Biochemist: An asparagine on a target helix, hydrogen-bonded to asparagines of the binder, stands out at this site. The target is ribosome-binding factor A from the Patescibacteria group: MSRMEQVNELLRGELANLISREITLDNGLITIIYVKCSPNLNQATVGISVLPETMSGTALRALRKHSSGFSGILKKKISLKFIPKFRWVVDSQERYAVEIDNAINEINKRDD

The starting design is a 63-residue minibinder: DEEESEEDKEENIENLIKRLKRLHKILIKVLASGDDDDESKKEMKQIIRLFILHFIELAKVLQ

The two are predicted to dock like this:
């Protein structure tokens, strides 16, 4: 696993925990699908999935409201030299959807 | 790069289980509605994909 992949995974885990503690969606769930830091670590794109999809706007507003607080907490908790600025985007589950679609396609091959 | 303690690993597992429990509640709610339109089918696919993702993540942590 590369250095950048290690940073991405560290941030994904830590942000997932922070979201679980700090953000409550009534009958909803925010899941982090990926983190992609810029090479200079000044910005990170955070792809999220929101259940139900109709809560995506509410989820983005809550995440944006908490972004600076999350950065402050992470500065104290983890030993990264830089904590990137987070850019929250709703990911239509493309990353893991590809992996699942591949598994479904293998099942369909059995139908021959 | 972070040196993770056993307490941090256990916290990660606990948080994964909390998300799985929330996902389970959402699944029950969707199944109880009984809707069979395209939007409900799309939501069910999303729920199943998230279960799979969370189980994969749990398996990684348990290694």
């Amino acid at each position: 696993m590369s250095r950048m992949e290690q940073v991405n995974e560290l941030l994904r885990g830590e942000l997932a925990n922070l979201i679980s503690r700090e953000i409550t969606l009534d009958n909803g769930l925010i899941t982090i699908i990926y983190v992609k830091c810029s090479p200079n670590l000044n910005q990170a794109t955070v792809g999220i999935s929101v259940l139900p999809e109709t809560m995506s706007g509410t989820a983005l507003r809550a995440l944006r409201k908490h972004s600076s607080g999350f950065s402050g907490i992470l500065k104290k908790k983890i030993s990264l030299k830089f904590i990137p600025k987070f850019r929250w985007v709703v990911d239509s589950q493309e990353r893991y959807a590809v992996e699942i679609d591949n598994a479904i396609n293998e099942i369909n091959k059995r139908d021959d | 790069d972070e040196e993770e303690s056993e307490e941090d690993k256990e916290e990660n597992i606990e948080n994964l289980i909390k998300r799985l429990k929330r996902l389970h509640k959402i699944l029950i709610k969707v199944l109880a509605s009984g809707d069979d339109d395209d939007e409900s089918k799309k939501e069910m696919k999303q729920i199943i994909r998230l279960f799979i993702l969370h189980f994969i993540e749990l398996a990684k942590v348990l290694q």

How do they meet?

Structural biologist: Every structure and outcome here is computed, and none is measured. That asparagine is target Asn17. The binder's first helix runs past it toward target Leu29, while the second lies against target Thr31, Leu51, Tyr96 and Ile100.

Biochemist: Each trial alters the binder, starting from the running best. What does p.Ile26Arg + p.Glu57Asp do?

Structural biologist: Predicted binding is about the same, so the starting design stays. Binder Ile26 rests on target Gly28 and Leu51, whereas arginine meets target Pro52. Aspartate at 57 keeps both the salt bridge to target Arg12 and the like charge near target Glu9.

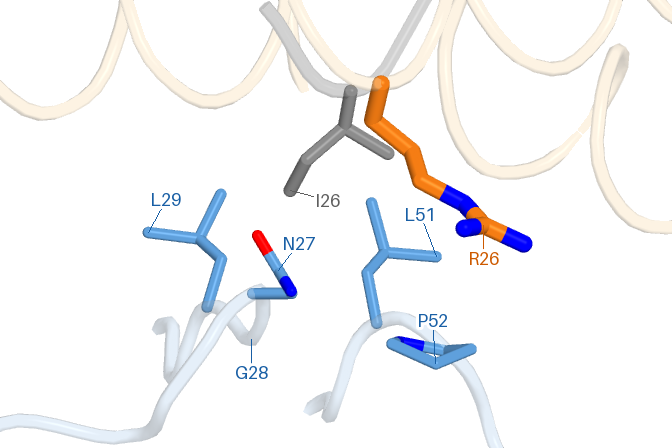
Binder p.Ile26Arg, with the old side chain gray, the new one orange, and target residues including Gly28, Leu51 and Pro52 blue. Dashes in these pictures mark polar contacts in a single prediction; a bond that most other predictions lack is treated as absent in the text.

Biochemist: What about p.Ile26Arg + p.Gln46Arg?

Structural biologist: Predicted binding is weaker. Binder Gln46 hydrogen-bonds to target Ser49 and the Val50 backbone, but the variant cannot be placed reliably, so its contacts are unknown. Since Arg26 is tolerated in the previous trial, suspicion falls on Arg46 or the pairing.

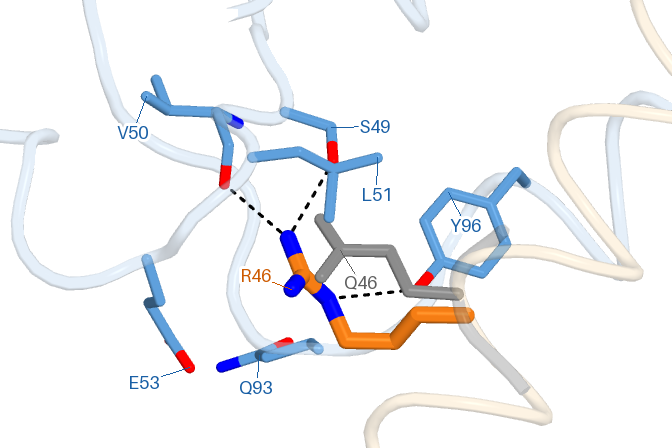
Binder p.Gln46Arg near target Ser49, Val50, Leu51 and Glu53.

Biochemist: And p.Arg19Ala + p.Leu50Trp?

Structural biologist: Much weaker predicted binding, with no trustworthy pose. Alanine cannot reproduce binder Arg19's hydrogen bond to target Ser20, and tryptophan may be too bulky where binder Leu50 fits against target Thr31, Leu51 and Tyr96. Neither replacement is isolated.

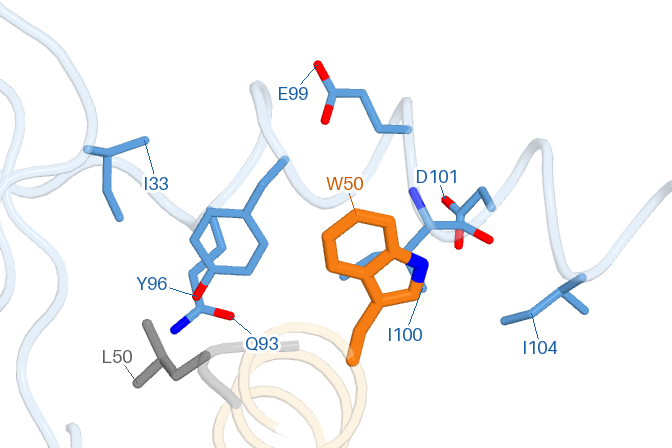
Binder p.Leu50Trp, laid onto the earlier design's pose, near target Ile33, Tyr96 and Ile100.

Biochemist: How does p.Asp1Glu + p.Glu2Asp fare?

Structural biologist: It leaves predicted binding essentially unchanged and is not kept. These positions in the binder's N-terminal loop remain acidic, and neither has a lasting target contact before or after.

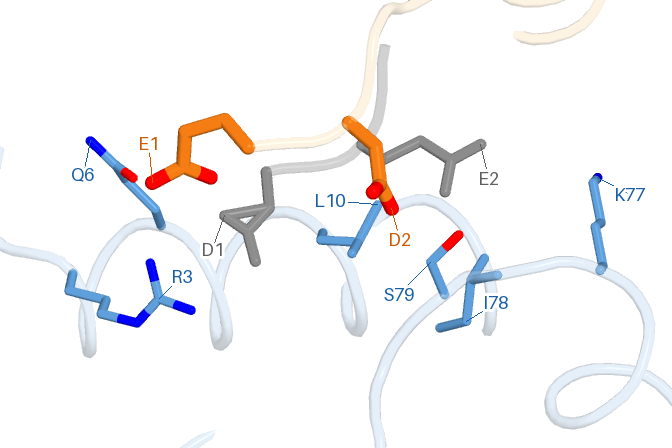
Binder p.Asp1Glu + p.Glu2Asp with target Arg3, Gln6 and Leu10.

Biochemist: What happens with p.Glu2Gln + p.His54Gln?

Structural biologist: Binding is predicted to weaken. Binder Glu2 has no persistent contact to lose, while His54, on the second helix, leans on target Thr31. Losing that ring may be the cost, though the variant's placement is too uncertain to tell.

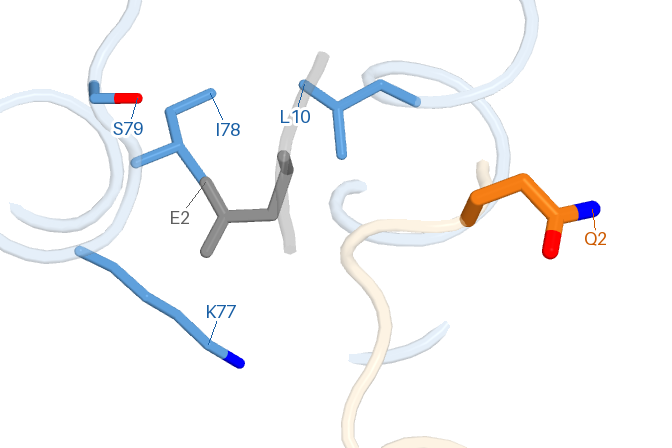
Binder p.Glu2Gln, laid onto the earlier design's pose, with target Leu10, Lys77 and Ser79.

Biochemist: And p.Gln46Lys + p.Ile56Lys?

Structural biologist: Predicted binding is stronger, making this the running best. Binder Lys46 retains the contacts with target Leu51 and the Val50 backbone but drops the hydrogen bond to Ser49. Position 56 has no steady partner either way, and binder Lys42 loses its salt bridge to target Glu53. The contacts don't explain the gain.

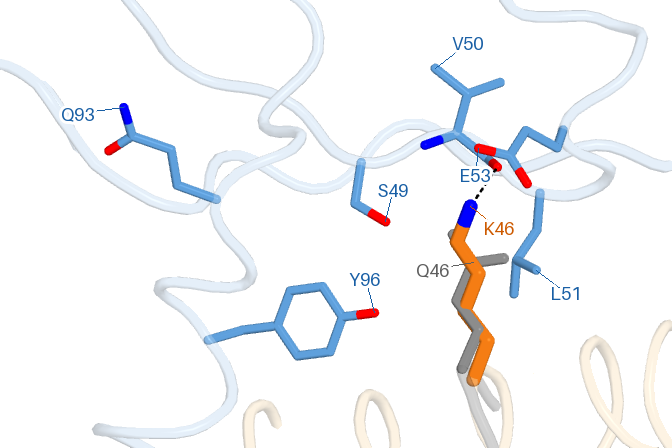
Binder p.Gln46Lys near target Ser49, Val50 and Leu51.

Biochemist: What comes of p.Asp1Ser + p.Asp8Ser?

Structural biologist: Stronger predicted binding, and both replacements carry forward. Binder Asp8, on the first helix, puts a negative charge beside target Glu14, whereas neutral serine only grazes it. Relief of that repulsion is the likely reason, as position 1 remains unengaged, but the two change together.

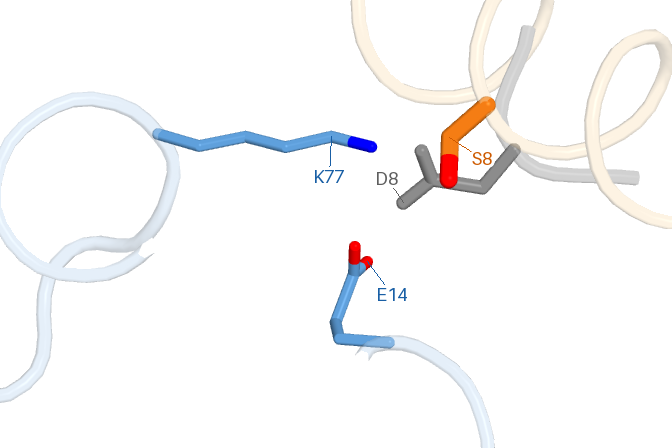
Binder p.Asp8Ser beside target Glu14 and Lys77.

Biochemist: How about p.Glu4Met + p.Arg19Asn?

Structural biologist: Predicted binding is much stronger, and this becomes the running best. Binder Glu4 has no stable contact, but methionine settles on target Leu10 and Gly13, plausibly giving the loop a hydrophobic foothold. Binder Asn19 still touches target Leu29, without arginine's hydrogen bonds to target Ser20 and the Ala16 backbone. Meanwhile, binder Glu2 gains a salt bridge to target Arg3, and binder Ser8 gains hydrogen bonds to target Glu14 and Asn17. The credit belongs to the pair.

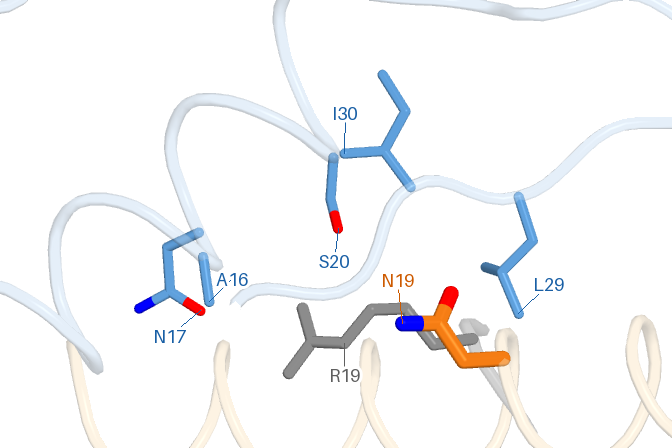
Binder p.Arg19Asn near target Ala16, Ser20 and Leu29.

Biochemist: What does p.Glu11Asp + p.Asn15Lys do?

Structural biologist: It makes predicted binding much weaker. On the binder's first helix, Asp11 keeps the salt bridge to target Arg21 and adds one to Lys77. Binder Lys15 lies against target Ala16 and Ser20, but asparagine's hydrogen bond to target Asn17 is gone. That bond may matter more than the added charge pairs, although shortening residue 11 could also hurt.

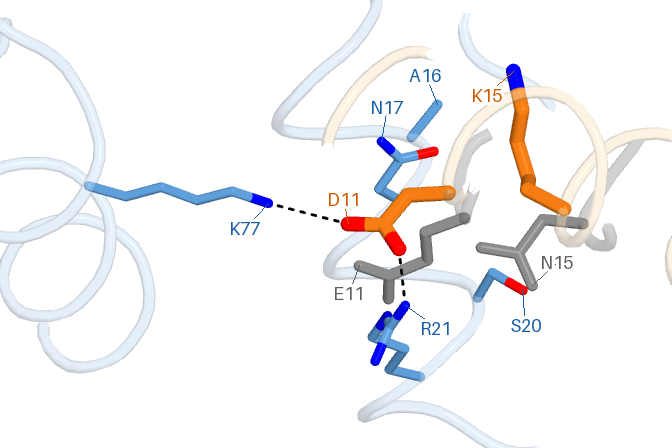
Binder p.Glu11Asp + p.Asn15Lys near target Asn17, Ser20 and Arg21.

Biochemist: And p.Glu11Leu + p.Ile47Trp?

Structural biologist: Predicted binding is weaker. Binder Leu11 gives up the salt bridge to target Arg21 and scarcely reaches Asn17. At binder position 47, tryptophan meets target Leu51 just as isoleucine does. Removing an acid from a polar patch seems the likelier cause.

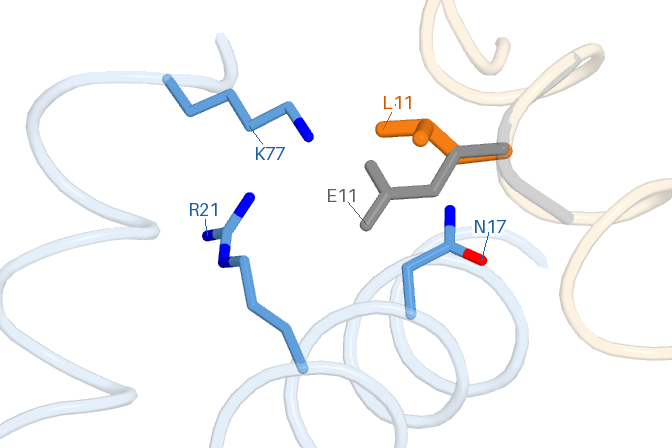
Binder p.Glu11Leu with target Asn17, Arg21 and Lys77.

Biochemist: What about p.Ser8Asn + p.Glu57Asp?

Structural biologist: The prediction is weaker binding. Binder Asn8 hydrogen-bonds to target Glu14 and Lys77 as serine does, but its backbone no longer bonds to target Asn17. Binder Asp57 still pairs with target Arg12 and is tolerated in the first trial, which suggests the larger residue at 8 fits less well.

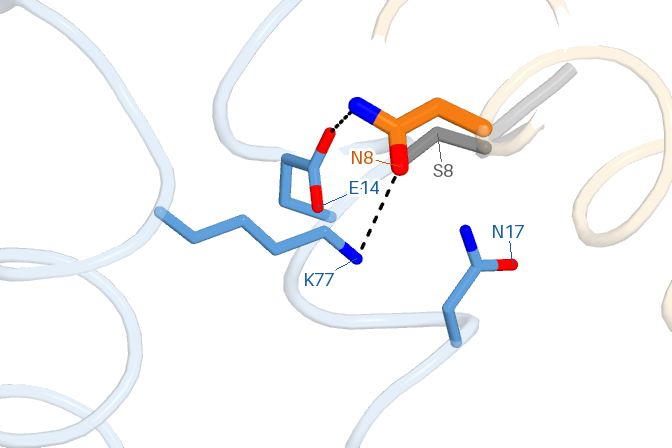
Binder p.Ser8Asn near target Glu14, Asn17 and Lys77.

Biochemist: How does p.Leu16Tyr + p.Ile26Trp fare?

Structural biologist: Predicted binding holds about level, so the running best stands. Binder Trp26 spreads over target Asn27, Gly28 and Leu29 besides isoleucine's partner, Leu51. Binder Tyr16 merely brushes target Ala16, where leucine has no regular contact. The wider coverage brings no evident benefit.

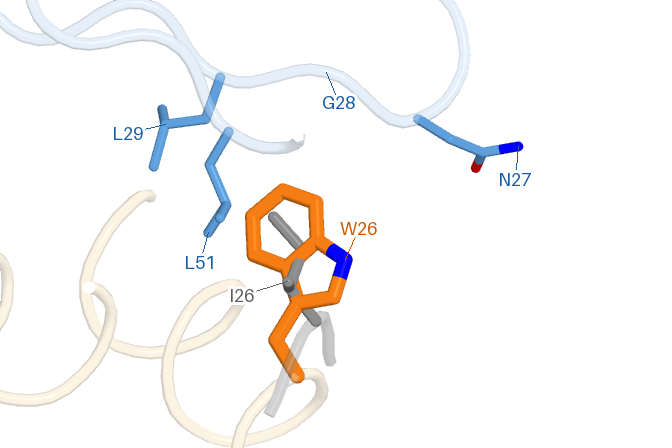
Binder p.Ile26Trp with target Asn27, Gly28, Leu29 and Leu51.

Biochemist: And p.Met4Phe + p.Lys46Arg + p.Arg49Glu + p.Lys60Asp?

Structural biologist: Together they weaken predicted binding. Binder Phe4 adds contact with target Glu14, and binder Arg46 adds bonds to target Ser49 and Glu53. However, binder Glu49 loses arginine's packing against target Tyr96, and binder Asp60 loses lysine's salt bridge to target Glu9. The charge reversals may outweigh the additions, but no single cause is separable.

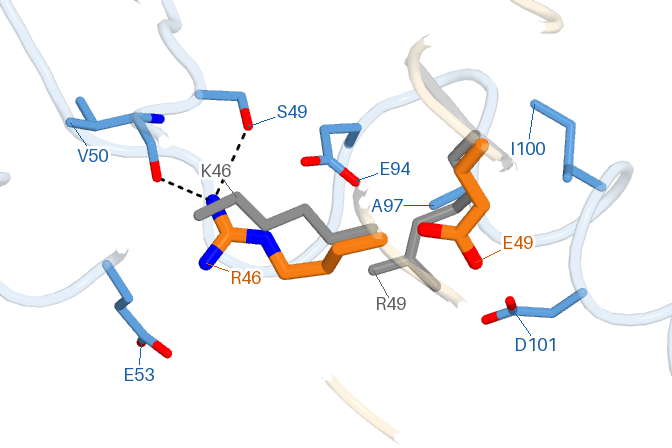
Binder p.Lys46Arg + p.Arg49Glu near target Ser49, Glu53 and Ile100.

Biochemist: What happens with p.Asn12Ala + p.Ile26Trp?

Structural biologist: There is little change in predicted binding, and neither is kept. Binder Trp26 again covers the target loop around Gly28. Binder Ala12 loses the side-chain hydrogen bond to target Asn17 but preserves the backbone one, so the amide at 12 looks dispensable.

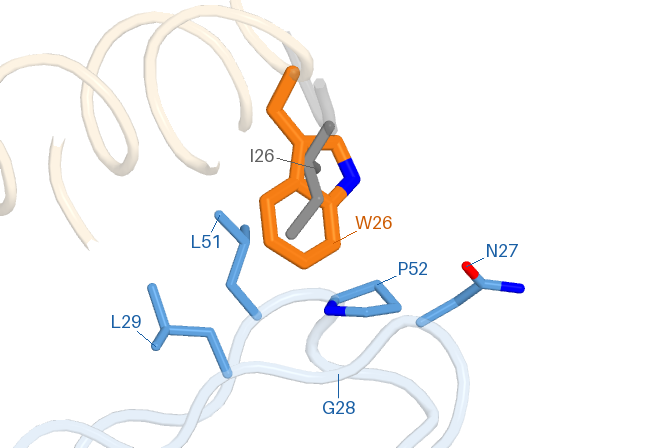
Binder p.Ile26Trp near target Gly28, Leu29, Leu51 and Pro52.

Biochemist: What about p.Glu2Leu + p.Met4Ile + p.Asn12Ser + p.Glu57Arg?

Structural biologist: Predicted binding is stronger, and all four enter the running best. Binder Leu2 trades a salt bridge with target Arg3 for packing across target Arg3, Gln6, Val7, Leu10 and Leu80, while binder Ile4 only skims that Leu10. Binder Ser12 hydrogen-bonds to target Asn17. Binder Arg57 loses the salt bridge to target Arg12, yet lies against it despite their like charges and bonds to the backbone of target Ile32 and Ile33. Hydrophobic burial and those backbone bonds could both contribute.

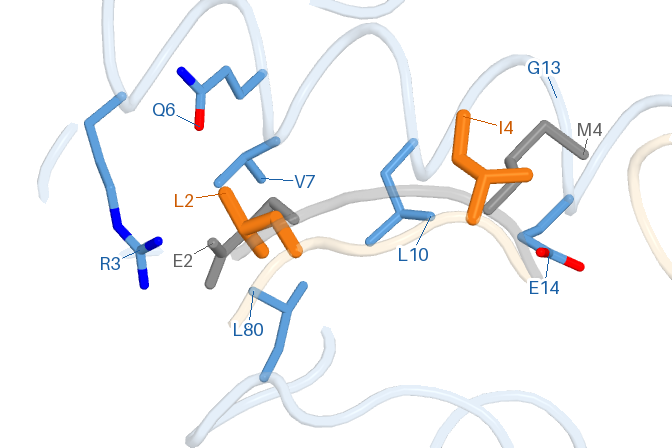
Binder p.Glu2Leu + p.Met4Ile with target Arg3, Val7, Leu10 and Leu80.

Biochemist: And p.Arg22Lys + p.Ile52Val?

Structural biologist: Predicted binding is similar, so the running best stays. Binder Arg22 bonds to the backbone of target Gly28 and rests on Leu29, whereas lysine hardly touches either. Binder Val52 loses isoleucine's contact with target Ile100. These contacts apparently contribute little.

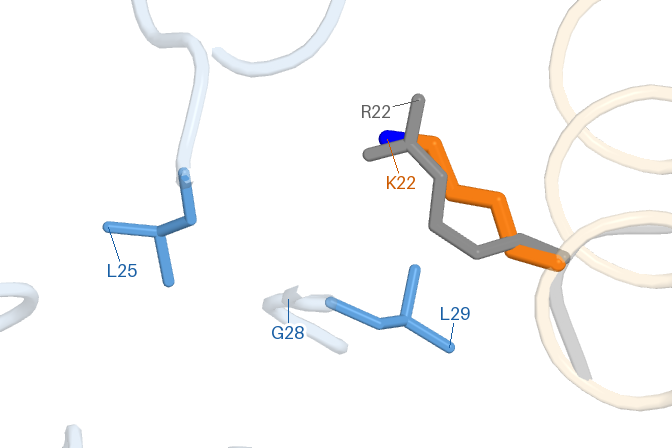
Binder p.Arg22Lys near target Leu25, Gly28 and Leu29.

Biochemist: Which design is best overall?

Structural biologist: The one from the fifteenth trial, with a confidently modelled interface and much stronger predicted binding than the start. It carries p.Asp1Ser + p.Glu2Leu + p.Glu4Ile + p.Asp8Ser + p.Asn12Ser + p.Arg19Asn + p.Gln46Lys + p.Ile56Lys + p.Glu57Arg, giving this sequence: SLEISEESKEESIENLIKNLKRLHKILIKVLASGDDDDESKKEMKKIIRLFILHFKRLAKVLQ

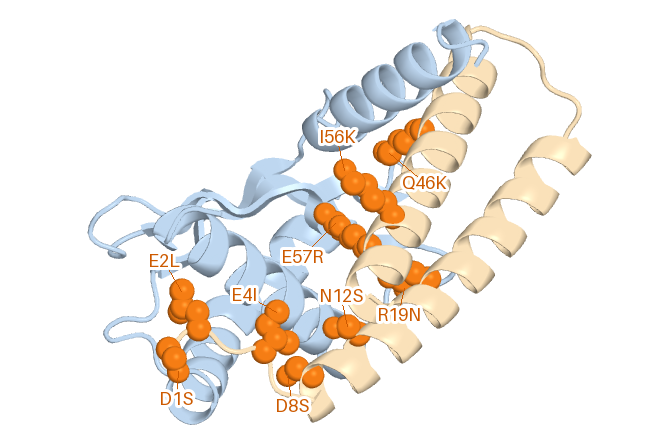
The whole final complex, target pale blue and binder pale orange, with side chains that differ from the start as orange spheres.

Biochemist: So what does this target want from a binder?

Structural biologist: The replacements come in groups, so individual preferences are inferences. The predictions favor a hydrophobic residue at binder position 2 or 4, reaching the patch around target Leu10. Around target Glu14, Asn17 and Arg21, they favor polar binder residues: small, neutral Ser8, acidic Glu11 and hydrogen-bonding Asn15.

Further along, binder Leu23, Ile26, Ile47, Leu50 and His54 cover target Leu29, Thr31 and Leu51, while the binder's long, basic Lys46 and Arg57 reach the backbone of target strands. Extra bulk at binder position 26 shows no predicted benefit. In the binder, the predictions argue against an acid or larger side chain at 8, replacing Glu11, Asn15 or His54, tryptophan at 50, and acids at 49 and 60 together.